The target is a pentapeptide repeat-containing protein from Cyanophyceae.

Target sequence: MFAKSSSQTRHLDLKGADLICASLSGANLSNANFKGADLSGANLNAANLSAAELTNTSLMETRLTQANLNNASLCNANLRFADLRNANLSHADLSKAHLCHTNLKGANLQNANLTGAFLRGANLEGVDLSTVCLCKTVMPDGQIENRDCTEIETL

Starting binder sequence: MLAEMVKRILEAKGLKPVEVSEEPDAPQGVGFDEKTGEIHIFKNSSPPTIIRKKLDDEEREEFESLSPEEKEEFARELAEDLIELLRLLMSQ

Structure prediction before any mutation:
Amino acid sequence: MFAKSSSQTRHLDLKGADLICASLSGANLSNANFKGADLSGANLNAANLSAAELTNTSLMETRLTQANLNNASLCNANLRFADLRNANLSHADLSKAHLCHTNLKGANLQNANLTGAFLRGANLEGVDLSTVCLCKTVMPDGQIENRDCTEIETL
Amino acid sequence: MLAEMVKRILEAKGLKPVEVSEEPDAPQGVGFDEKTGEIHIFKNSSPPTIIRKKLDDEEREEFESLSPEEKEEFARELAEDLIELLRLLMSQ
């Protein structure tokens, strides 16, 4: 059994930081705390953001092609116009994320949560939605999808 | 006080503070705005990249509640984060 009980488990903490247009291609940012940060226009292509905390983060126009966002928290994140082609978003929490005009072509969204997310104009070509949570989700054509809502959520 | 602590730690590691500038020829490194308490990471690029970190009110309140030893550890951890971010930026 492996226990993490010291400062060795501390992760990069960039809460609220202004990282506009930062060049971070290929960077290892796994588990980093970006809550409330501004990453607009940054280059994060092929970066490892697995399990990163990106709640309330601005990722507008960010380049994230082939990035690893497995298990990332992206609740309320602004991803408008971001490039997420072939990114791994499996198990990501995208609830209430703003994904309008986001390019998700070929992205892995297996088991992602899109509850309340806004995808108007997003490109979902090649994306398998069969395991994605779709409740109160604004789809690329602007229609609201409630496929996976519980009885309480549809009220 | 936090900016002074972080500056001292970075200097001990051989990283001299830089004047934060949006000019293309500014040196790369970590800068400090004493008026705002902001810590800046500057990468000399075209255009220059300026990354700004400032404690929000919650973080500042937490810091002020710490013992002197805990404050030193907080500053050391912040300095380590800034060094790591600078290294990541320089790997581009």

All structures and binding outcomes described here come from computation, and none has been measured.

Design 1 combines E59D in helix 3 with D81E in helix 4, and computed binding goes down sharply. In the starting binder, E59 sits near the like-charged target D13. Binder D81 forms a salt bridge with target R10, rests against L12 and hydrogen bonds to the D13 backbone. The variant cannot be placed reliably on the target. Both replacements preserve charge, so side-chain length may matter, but their effects are not separated. The starting binder remains the working design.

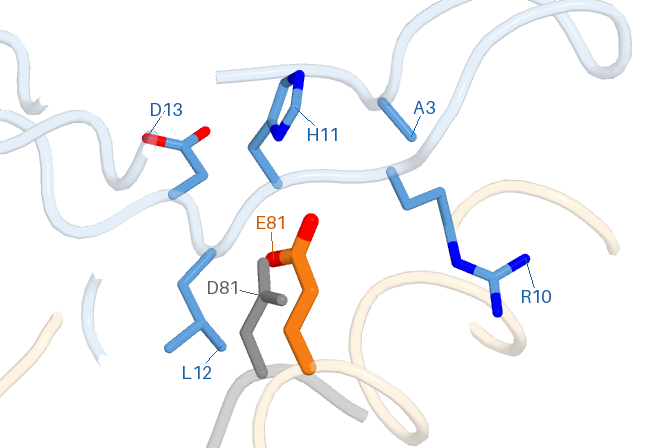
Binder D81E beside target R10, H11, L12 and D13, with the old side chain in gray, the new one in orange and target residues in blue. Each close-up shows one of several predicted models, with close polar atoms joined by dashes; the text counts only contacts that most of the models share.

Design 2 makes A12E in helix 1 and L66A in a loop, and predicted affinity rises. Neither position touches the target consistently before or after, so the contacts do not explain the gain. Both replacements are kept, and this becomes the working design.

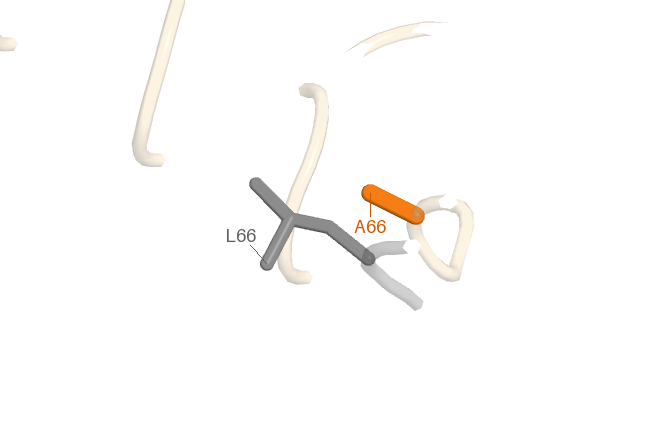
Binder L66A, with no target residue near enough to be drawn.

Design 3 pairs K53I in strand 3 with D56A in the following loop. It is a much poorer predicted binder, with no dependable bound arrangement. In the working design, K53 hydrogen bonds to the backbone of target K15, while D56 forms a salt bridge with that lysine's side chain. Nonpolar side chains can do neither job, which plausibly accounts for the loss. The pair is dropped.

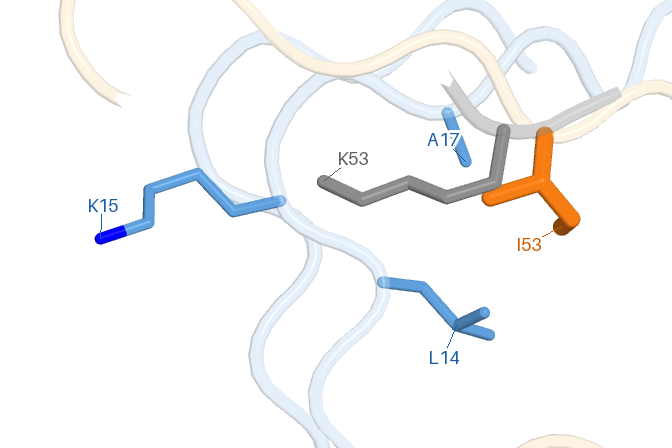
Binder K53I near target L14, K15 and A17.

Design 4 introduces I51H in strand 3 and L88Y in helix 4, and the result is a large predicted loss. Binder I51 normally lies against target L19 and A22, and L88 grazes L12, A27, N28 and L29. The variant's position on the target is uncertain. Rigid, more polar rings may fit these largely nonpolar surfaces poorly, although either replacement could be responsible. Neither is retained.

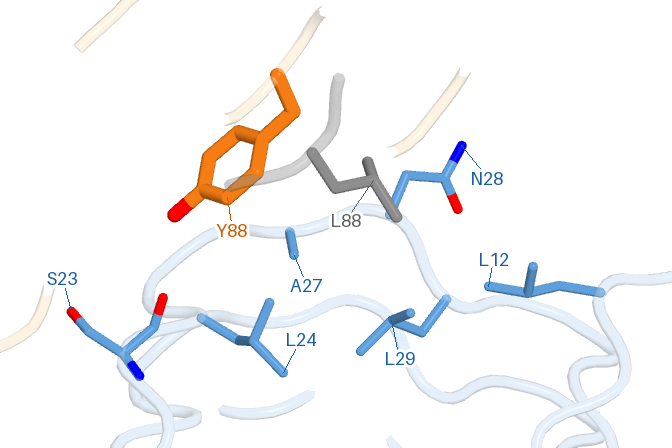
Binder L88Y, overlaid on the earlier design's pose, with target L12, S23, L24, A27, N28 and L29.

With K53P in strand 3 and E77V in helix 4, design 5 shows greatly reduced predicted binding and yields no trustworthy complex. Proline cannot supply the hydrogen bond from binder K53 to the target K15 backbone, and it may distort the strand. Valine shortens and neutralizes a side chain that lies against target R10. Either could contribute, and the working design stands.

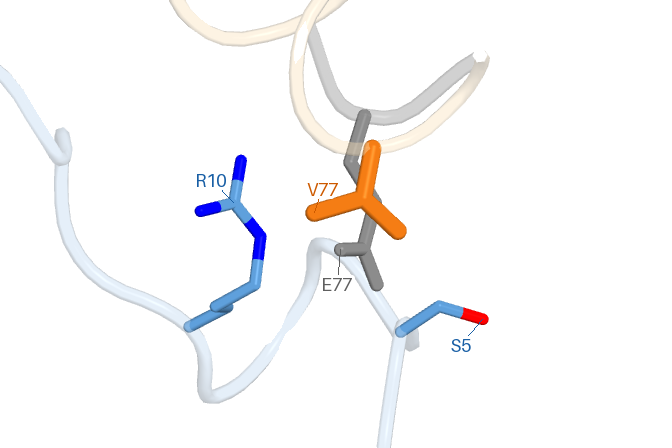
Binder E77V near target S5 and R10.

Design 6 carries the loop replacement D56K and the helix 4 replacement D81L. Predicted affinity falls steeply, and the binding mode is unresolved. Lysine puts a positive charge where binder D56 pairs with target K15. Leucine might still touch target L12, but it cannot reproduce the D81 salt bridge to R10 or the hydrogen bond to the D13 backbone. The loss is consistent with a need for acidic partners opposite these basic target residues, and both replacements are discarded.

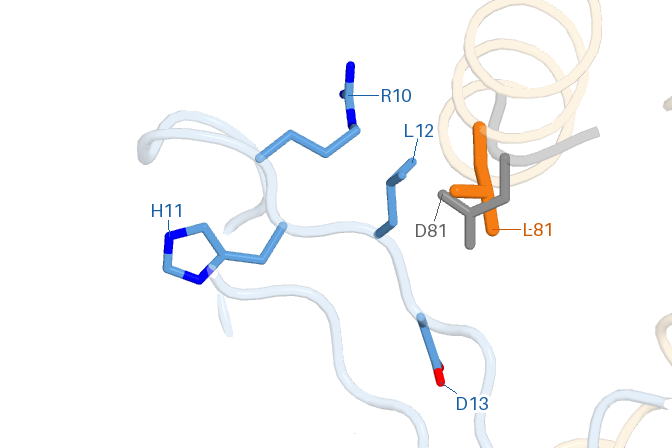
Binder D81L beside target R10, H11, L12 and D13.

Design 7 alters helix 4 with L85I and L88A, and computed binding goes down. Binder I85 keeps the contact with target L14. A88 settles against target L12 but gives up the leucine's light contacts with A27, N28 and L29.

Elsewhere, binder I51 leaves target A22, E77 leaves R10, and K53 trades its hydrogen bond to the K15 backbone for a salt bridge with D13. Binder Q92 gains a hydrogen bond to the target S23 backbone, while D81 comes near the like charge of D13. The smaller side chain at 88 may let the helix sit less favorably, though L85I could also contribute. The working design is unchanged.

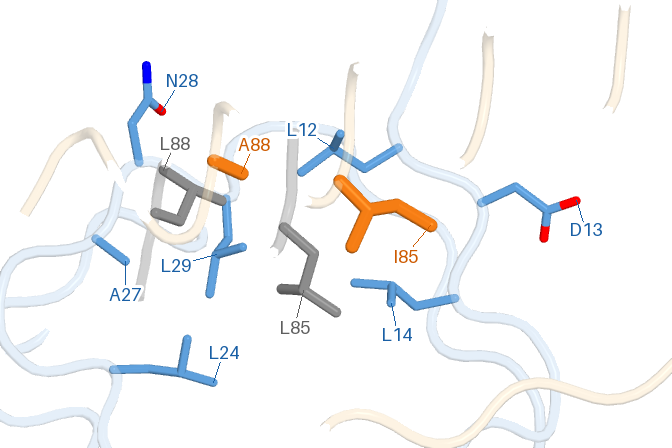
Binder L88A and L85I with target L12, D13, L14, L24, A27, N28 and L29.

In design 8, L88E and L89A at the end of helix 4 bring a large predicted loss, and no reliable pose emerges. Glutamate introduces a charge where binder L88 skims target L12 and A27 to L29. Alanine removes most of the side chain with which L89 meets target L24. Reduced hydrophobic coverage of this patch is a likely cause, and the pair is set aside.

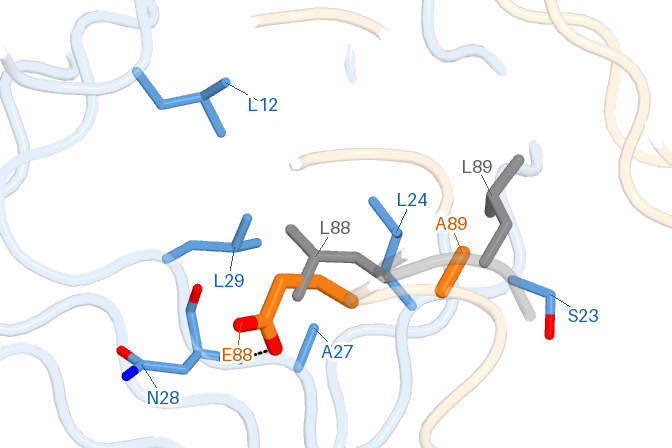
Binder L88E and L89A with target L12, S23, L24, A27, N28 and L29.

Design 9 changes strand 3 with I51P and R52D, and predicted binding is reduced. Binder P51 still meets target L19 but no longer A22. Position 52 keeps its backbone-to-backbone hydrogen bond with target D18, but the arginine's salt bridge gives way to two acids close together.

Binder T49 also loses target A22, K53 loses its bond to the K15 backbone, and D81 approaches the like-charged D13. New contacts from binder E59 to target K15 and from L85 to L19 evidently do not compensate. Charge repulsion and a less well seated strand are both plausible causes, and neither replacement is kept.

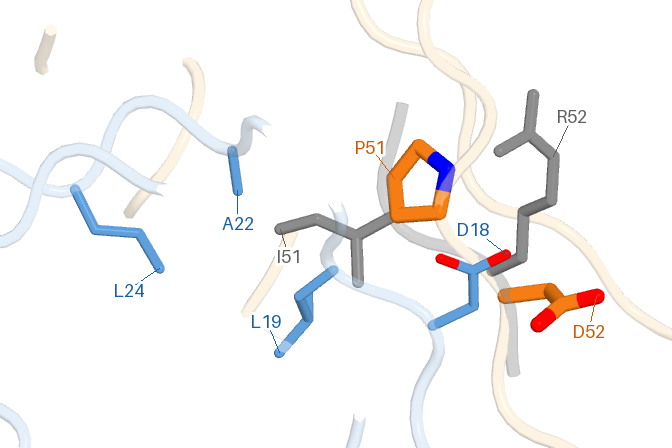
Binder I51P and R52D with target D18, L19, A22 and L24.

Design 10 combines I51S in strand 3, D81N and L89I in helix 4, and Q92E at the C terminus. It is a far poorer predicted binder and cannot be positioned with confidence. Serine removes the nonpolar bulk facing target L19 and A22, asparagine removes the charge that pairs with R10, and isoleucine reshapes the side chain facing L24. Binder Q92 lies along target S23 to S25 and hydrogen bonds to the S25 backbone, and glutamate lacks its side-chain donor. The loss cannot be assigned to any one replacement, and the set is dropped.

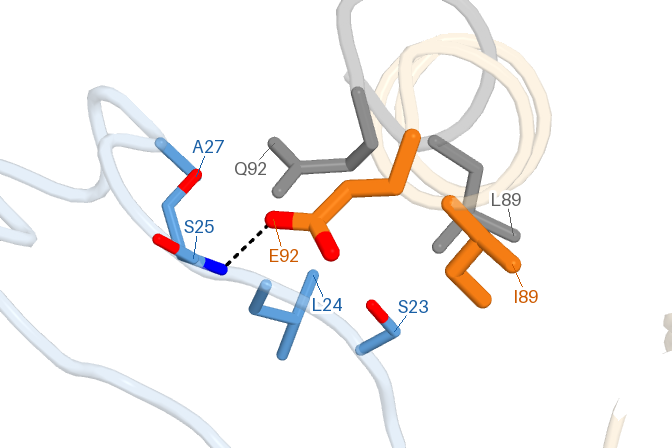
Binder Q92E and L89I with target S23, L24, S25 and A27.

Design 11 brings together N44H in a loop, I50S in strand 3, and D81E and L88E in helix 4. Computed binding goes down markedly, leaving no credible complex. Binder N44 has no persistent target contact, and I50 only brushes target D18. Suspicion therefore falls on the longer acid facing target R10 and the new charge near L12, both seen in earlier losses, though neither is isolated. The working design stays.

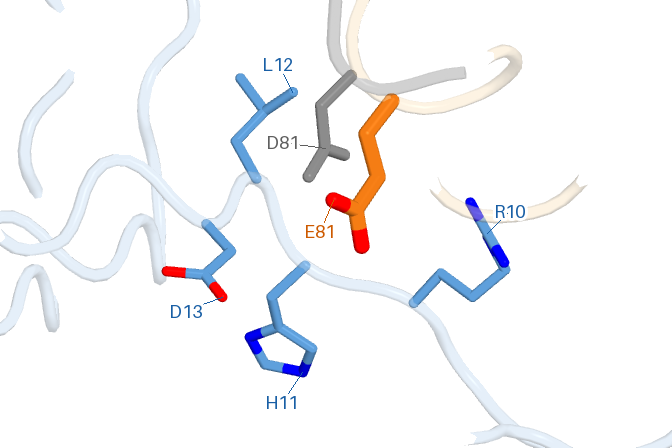
Binder D81E with target R10, H11, L12 and D13.

For design 12, with T49S and I51N in strand 3, predicted affinity falls. Binder S49 loses the threonine's contact with target A22 and only skims D18. N51 makes a backbone-to-backbone hydrogen bond with target D18 but gives up L19 and A22. Binder L85 now reaches target L19, and D81 lies close to the like-charged D13. The added hydrogen bond appears not to repay the lost nonpolar contacts, and the replacements are not carried forward.

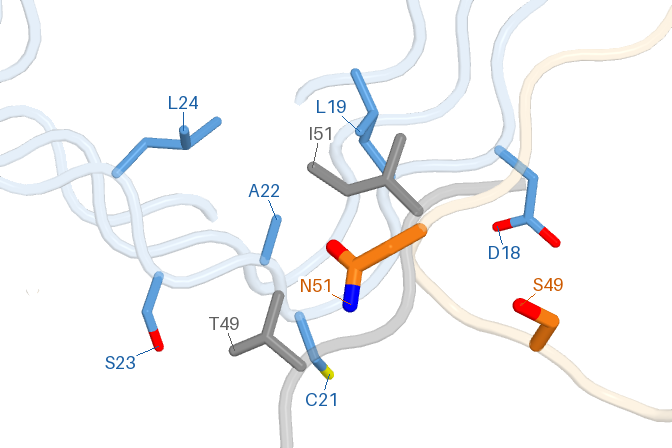
Binder I51N and T49S with target D18, L19, C21, A22, S23 and L24.

Design 13 places I51H and R52Y in strand 3, giving a predicted loss and a shifted pose. Binder H51 leaves target L19 and A22 and makes only glancing contact with A17 and D18. Y52 has no lasting target contact, so both the salt bridge and the backbone hydrogen bond to D18 disappear.

Binder I50 and L85 now meet target L19, and E59 is no longer near D13, but T49 loses A22 and K53 loses the K15 backbone. The shift suggests that I51 and R52 together help hold the strand in place. Both stay in the working design.

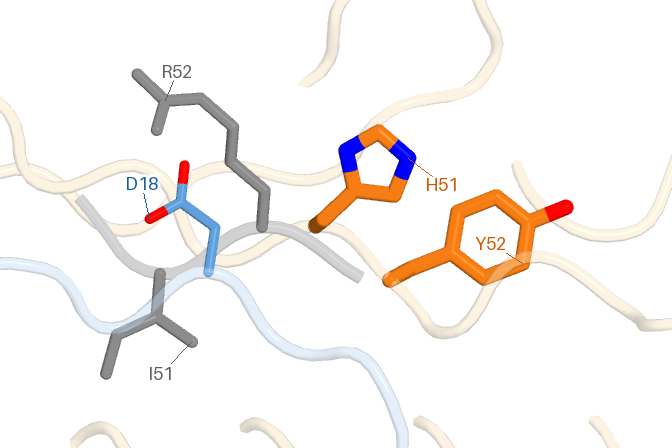
Binder I51H and R52Y near target D18, with the old binder overlaid on the new pose.

Design 14 couples the loop replacement V18Q with D81E in helix 4. Predicted binding is strongly reduced, and no bound arrangement is well supported. Binder V18 makes no regular contact with the target, which points toward D81E, although an indirect effect of V18Q is possible. The extra methylene may move the carboxylate away from a position that serves both target R10 and the D13 backbone. The pair is discarded.

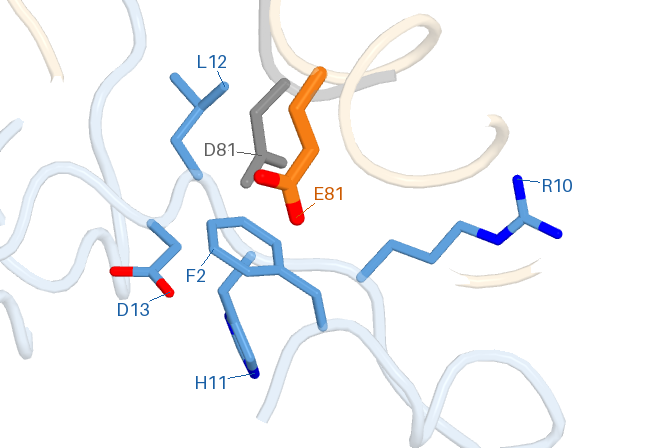
Binder D81E near target F2, R10, H11, L12 and D13.

Design 15 has D56E in the loop after strand 3 and L85H in helix 4, and predicted affinity falls a long way. The pose is undetermined. Glutamate preserves the charge that binder D56 offers target K15 but changes its reach. Histidine puts a polar ring where L85 rests on target L14, arguably the more disruptive change, though the two are not separated. Neither is adopted.

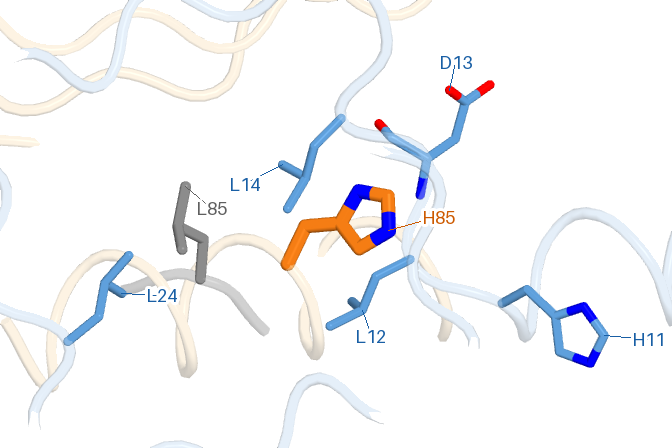
Binder L85H with target H11, L12, D13, L14 and L24.

In design 16, E59D in helix 3 and L88G in helix 4 produce a large predicted loss without a reliable complex. Aspartate keeps a negative charge at the position near target D13. Glycine removes the side chain that skims target L12 and A27 to L29, and it tends to destabilize helices. Position 88 may matter more than its light contacts imply, but E59D also appears in an earlier loss. The working design is retained.

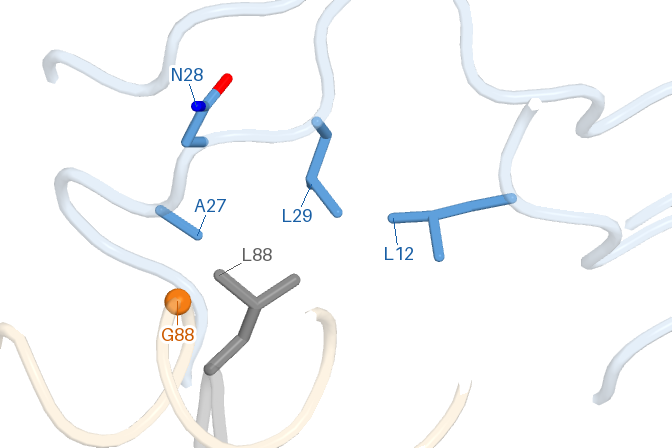
Binder L88G near target L12, A27, N28 and L29.

Design 17 combines L2Y in helix 1, G31A in strand 1, P48V in the loop before strand 3, and L89I in helix 4. Computed binding goes up. Binder positions 2 and 31 remain without consistent target contacts, while V48 newly brushes target C21. I89 touches target S23 and L24 lightly, in place of the leucine's firmer contact with L24.

Binder R52 now also lies against target D18 and L85 against L12, while I51 loses A22. These small adjustments do not identify the source of the gain, but they show that L89I, also present in design 10, can be tolerated. All four replacements enter the working design.

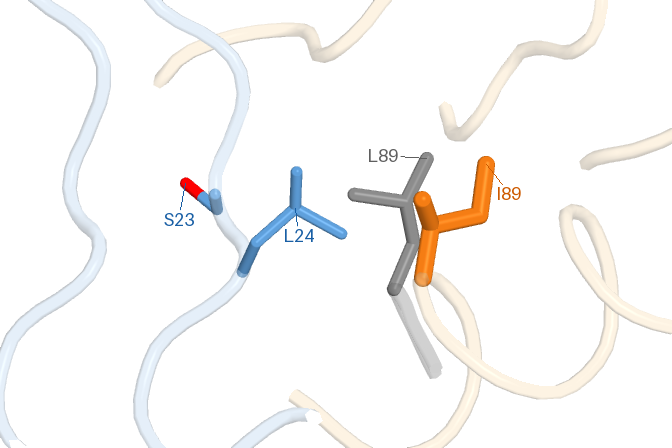
Binder L89I beside target S23 and L24.

Design 18 adds S46P in the loop before strand 3 and L88I in helix 4, and predicted binding is improved. Position 46 has no sustained target contact in either form. Binder I88 keeps the leucine's light contacts with target L12, L24, A27, N28 and L29. Binder P47 now rests against target S23, and Q92 gains a hydrogen bond to the L24 backbone. Proline may stiffen the loop while isoleucine preserves nonpolar bulk, but neither can be credited alone. Both are kept.

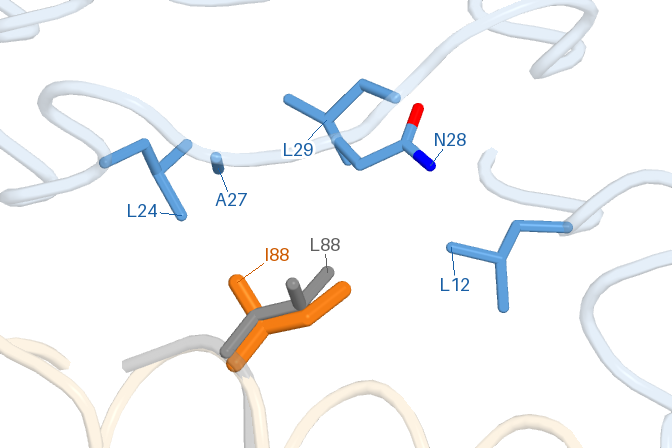
Binder L88I with target L12, L24, A27, N28 and L29.

Design 18 is the best overall and a far better predicted binder than the start, with a confidently modelled interface. It carries L2Y, A12E, G31A, S46P, P48V, L66A, L88I and L89I.

Final binder sequence: MYAEMVKRILEEKGLKPVEVSEEPDAPQGVAFDEKTGEIHIFKNSPPVTIIRKKLDDEEREEFESASPEEKEEFARELAEDLIELLRIIMSQ

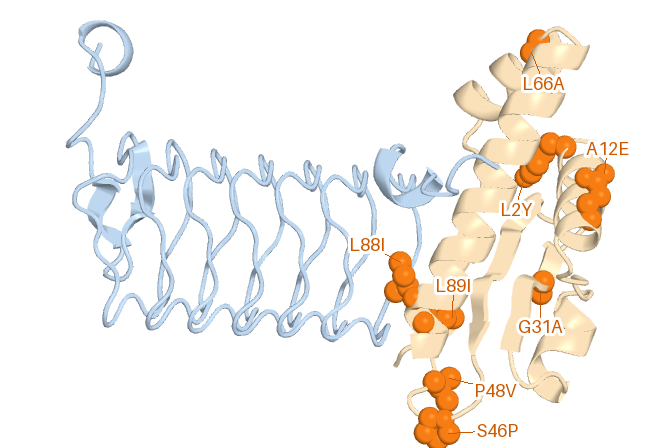
The whole final complex, with the target in pale blue, the binder in pale orange and side chains that differ from the start as orange spheres.

The predictions favor a binder that meets the target's loop residues between R10 and L29 with complementary charges and aliphatic side chains. On strand 3, they favor T49 against target A22 and the S23 backbone, I51 against L19, and R52 pairing with D18 through both charge and backbone. Binder K53 supplies a positive partner for target D13, while D56 and E59 supply acids for K15.

On helix 4, the favored residue at 81 is aspartate, serving target R10, L12 and the D13 backbone, with E77 against R10 and E84 against L12. Binder L85 covers target L12 and L14, and leucine or isoleucine suits positions 88 and 89. Binder P47 meets target S23, and Q92 hydrogen bonds to the L24 and S25 backbone.

The predictions disfavor lengthening or neutralizing binder D81, removing or reversing the charges at 52, 53 and 56, and putting polar residues or proline at 51. They also disfavor histidine at 85 and small, charged or aromatic side chains at 88. Because replacements always come in groups, these preferences are inferences, best supported where losses recur, at 51, 81 and 88. The predicted gains all leave the central charged residues in place and come from changes at the rim of the interface or away from it.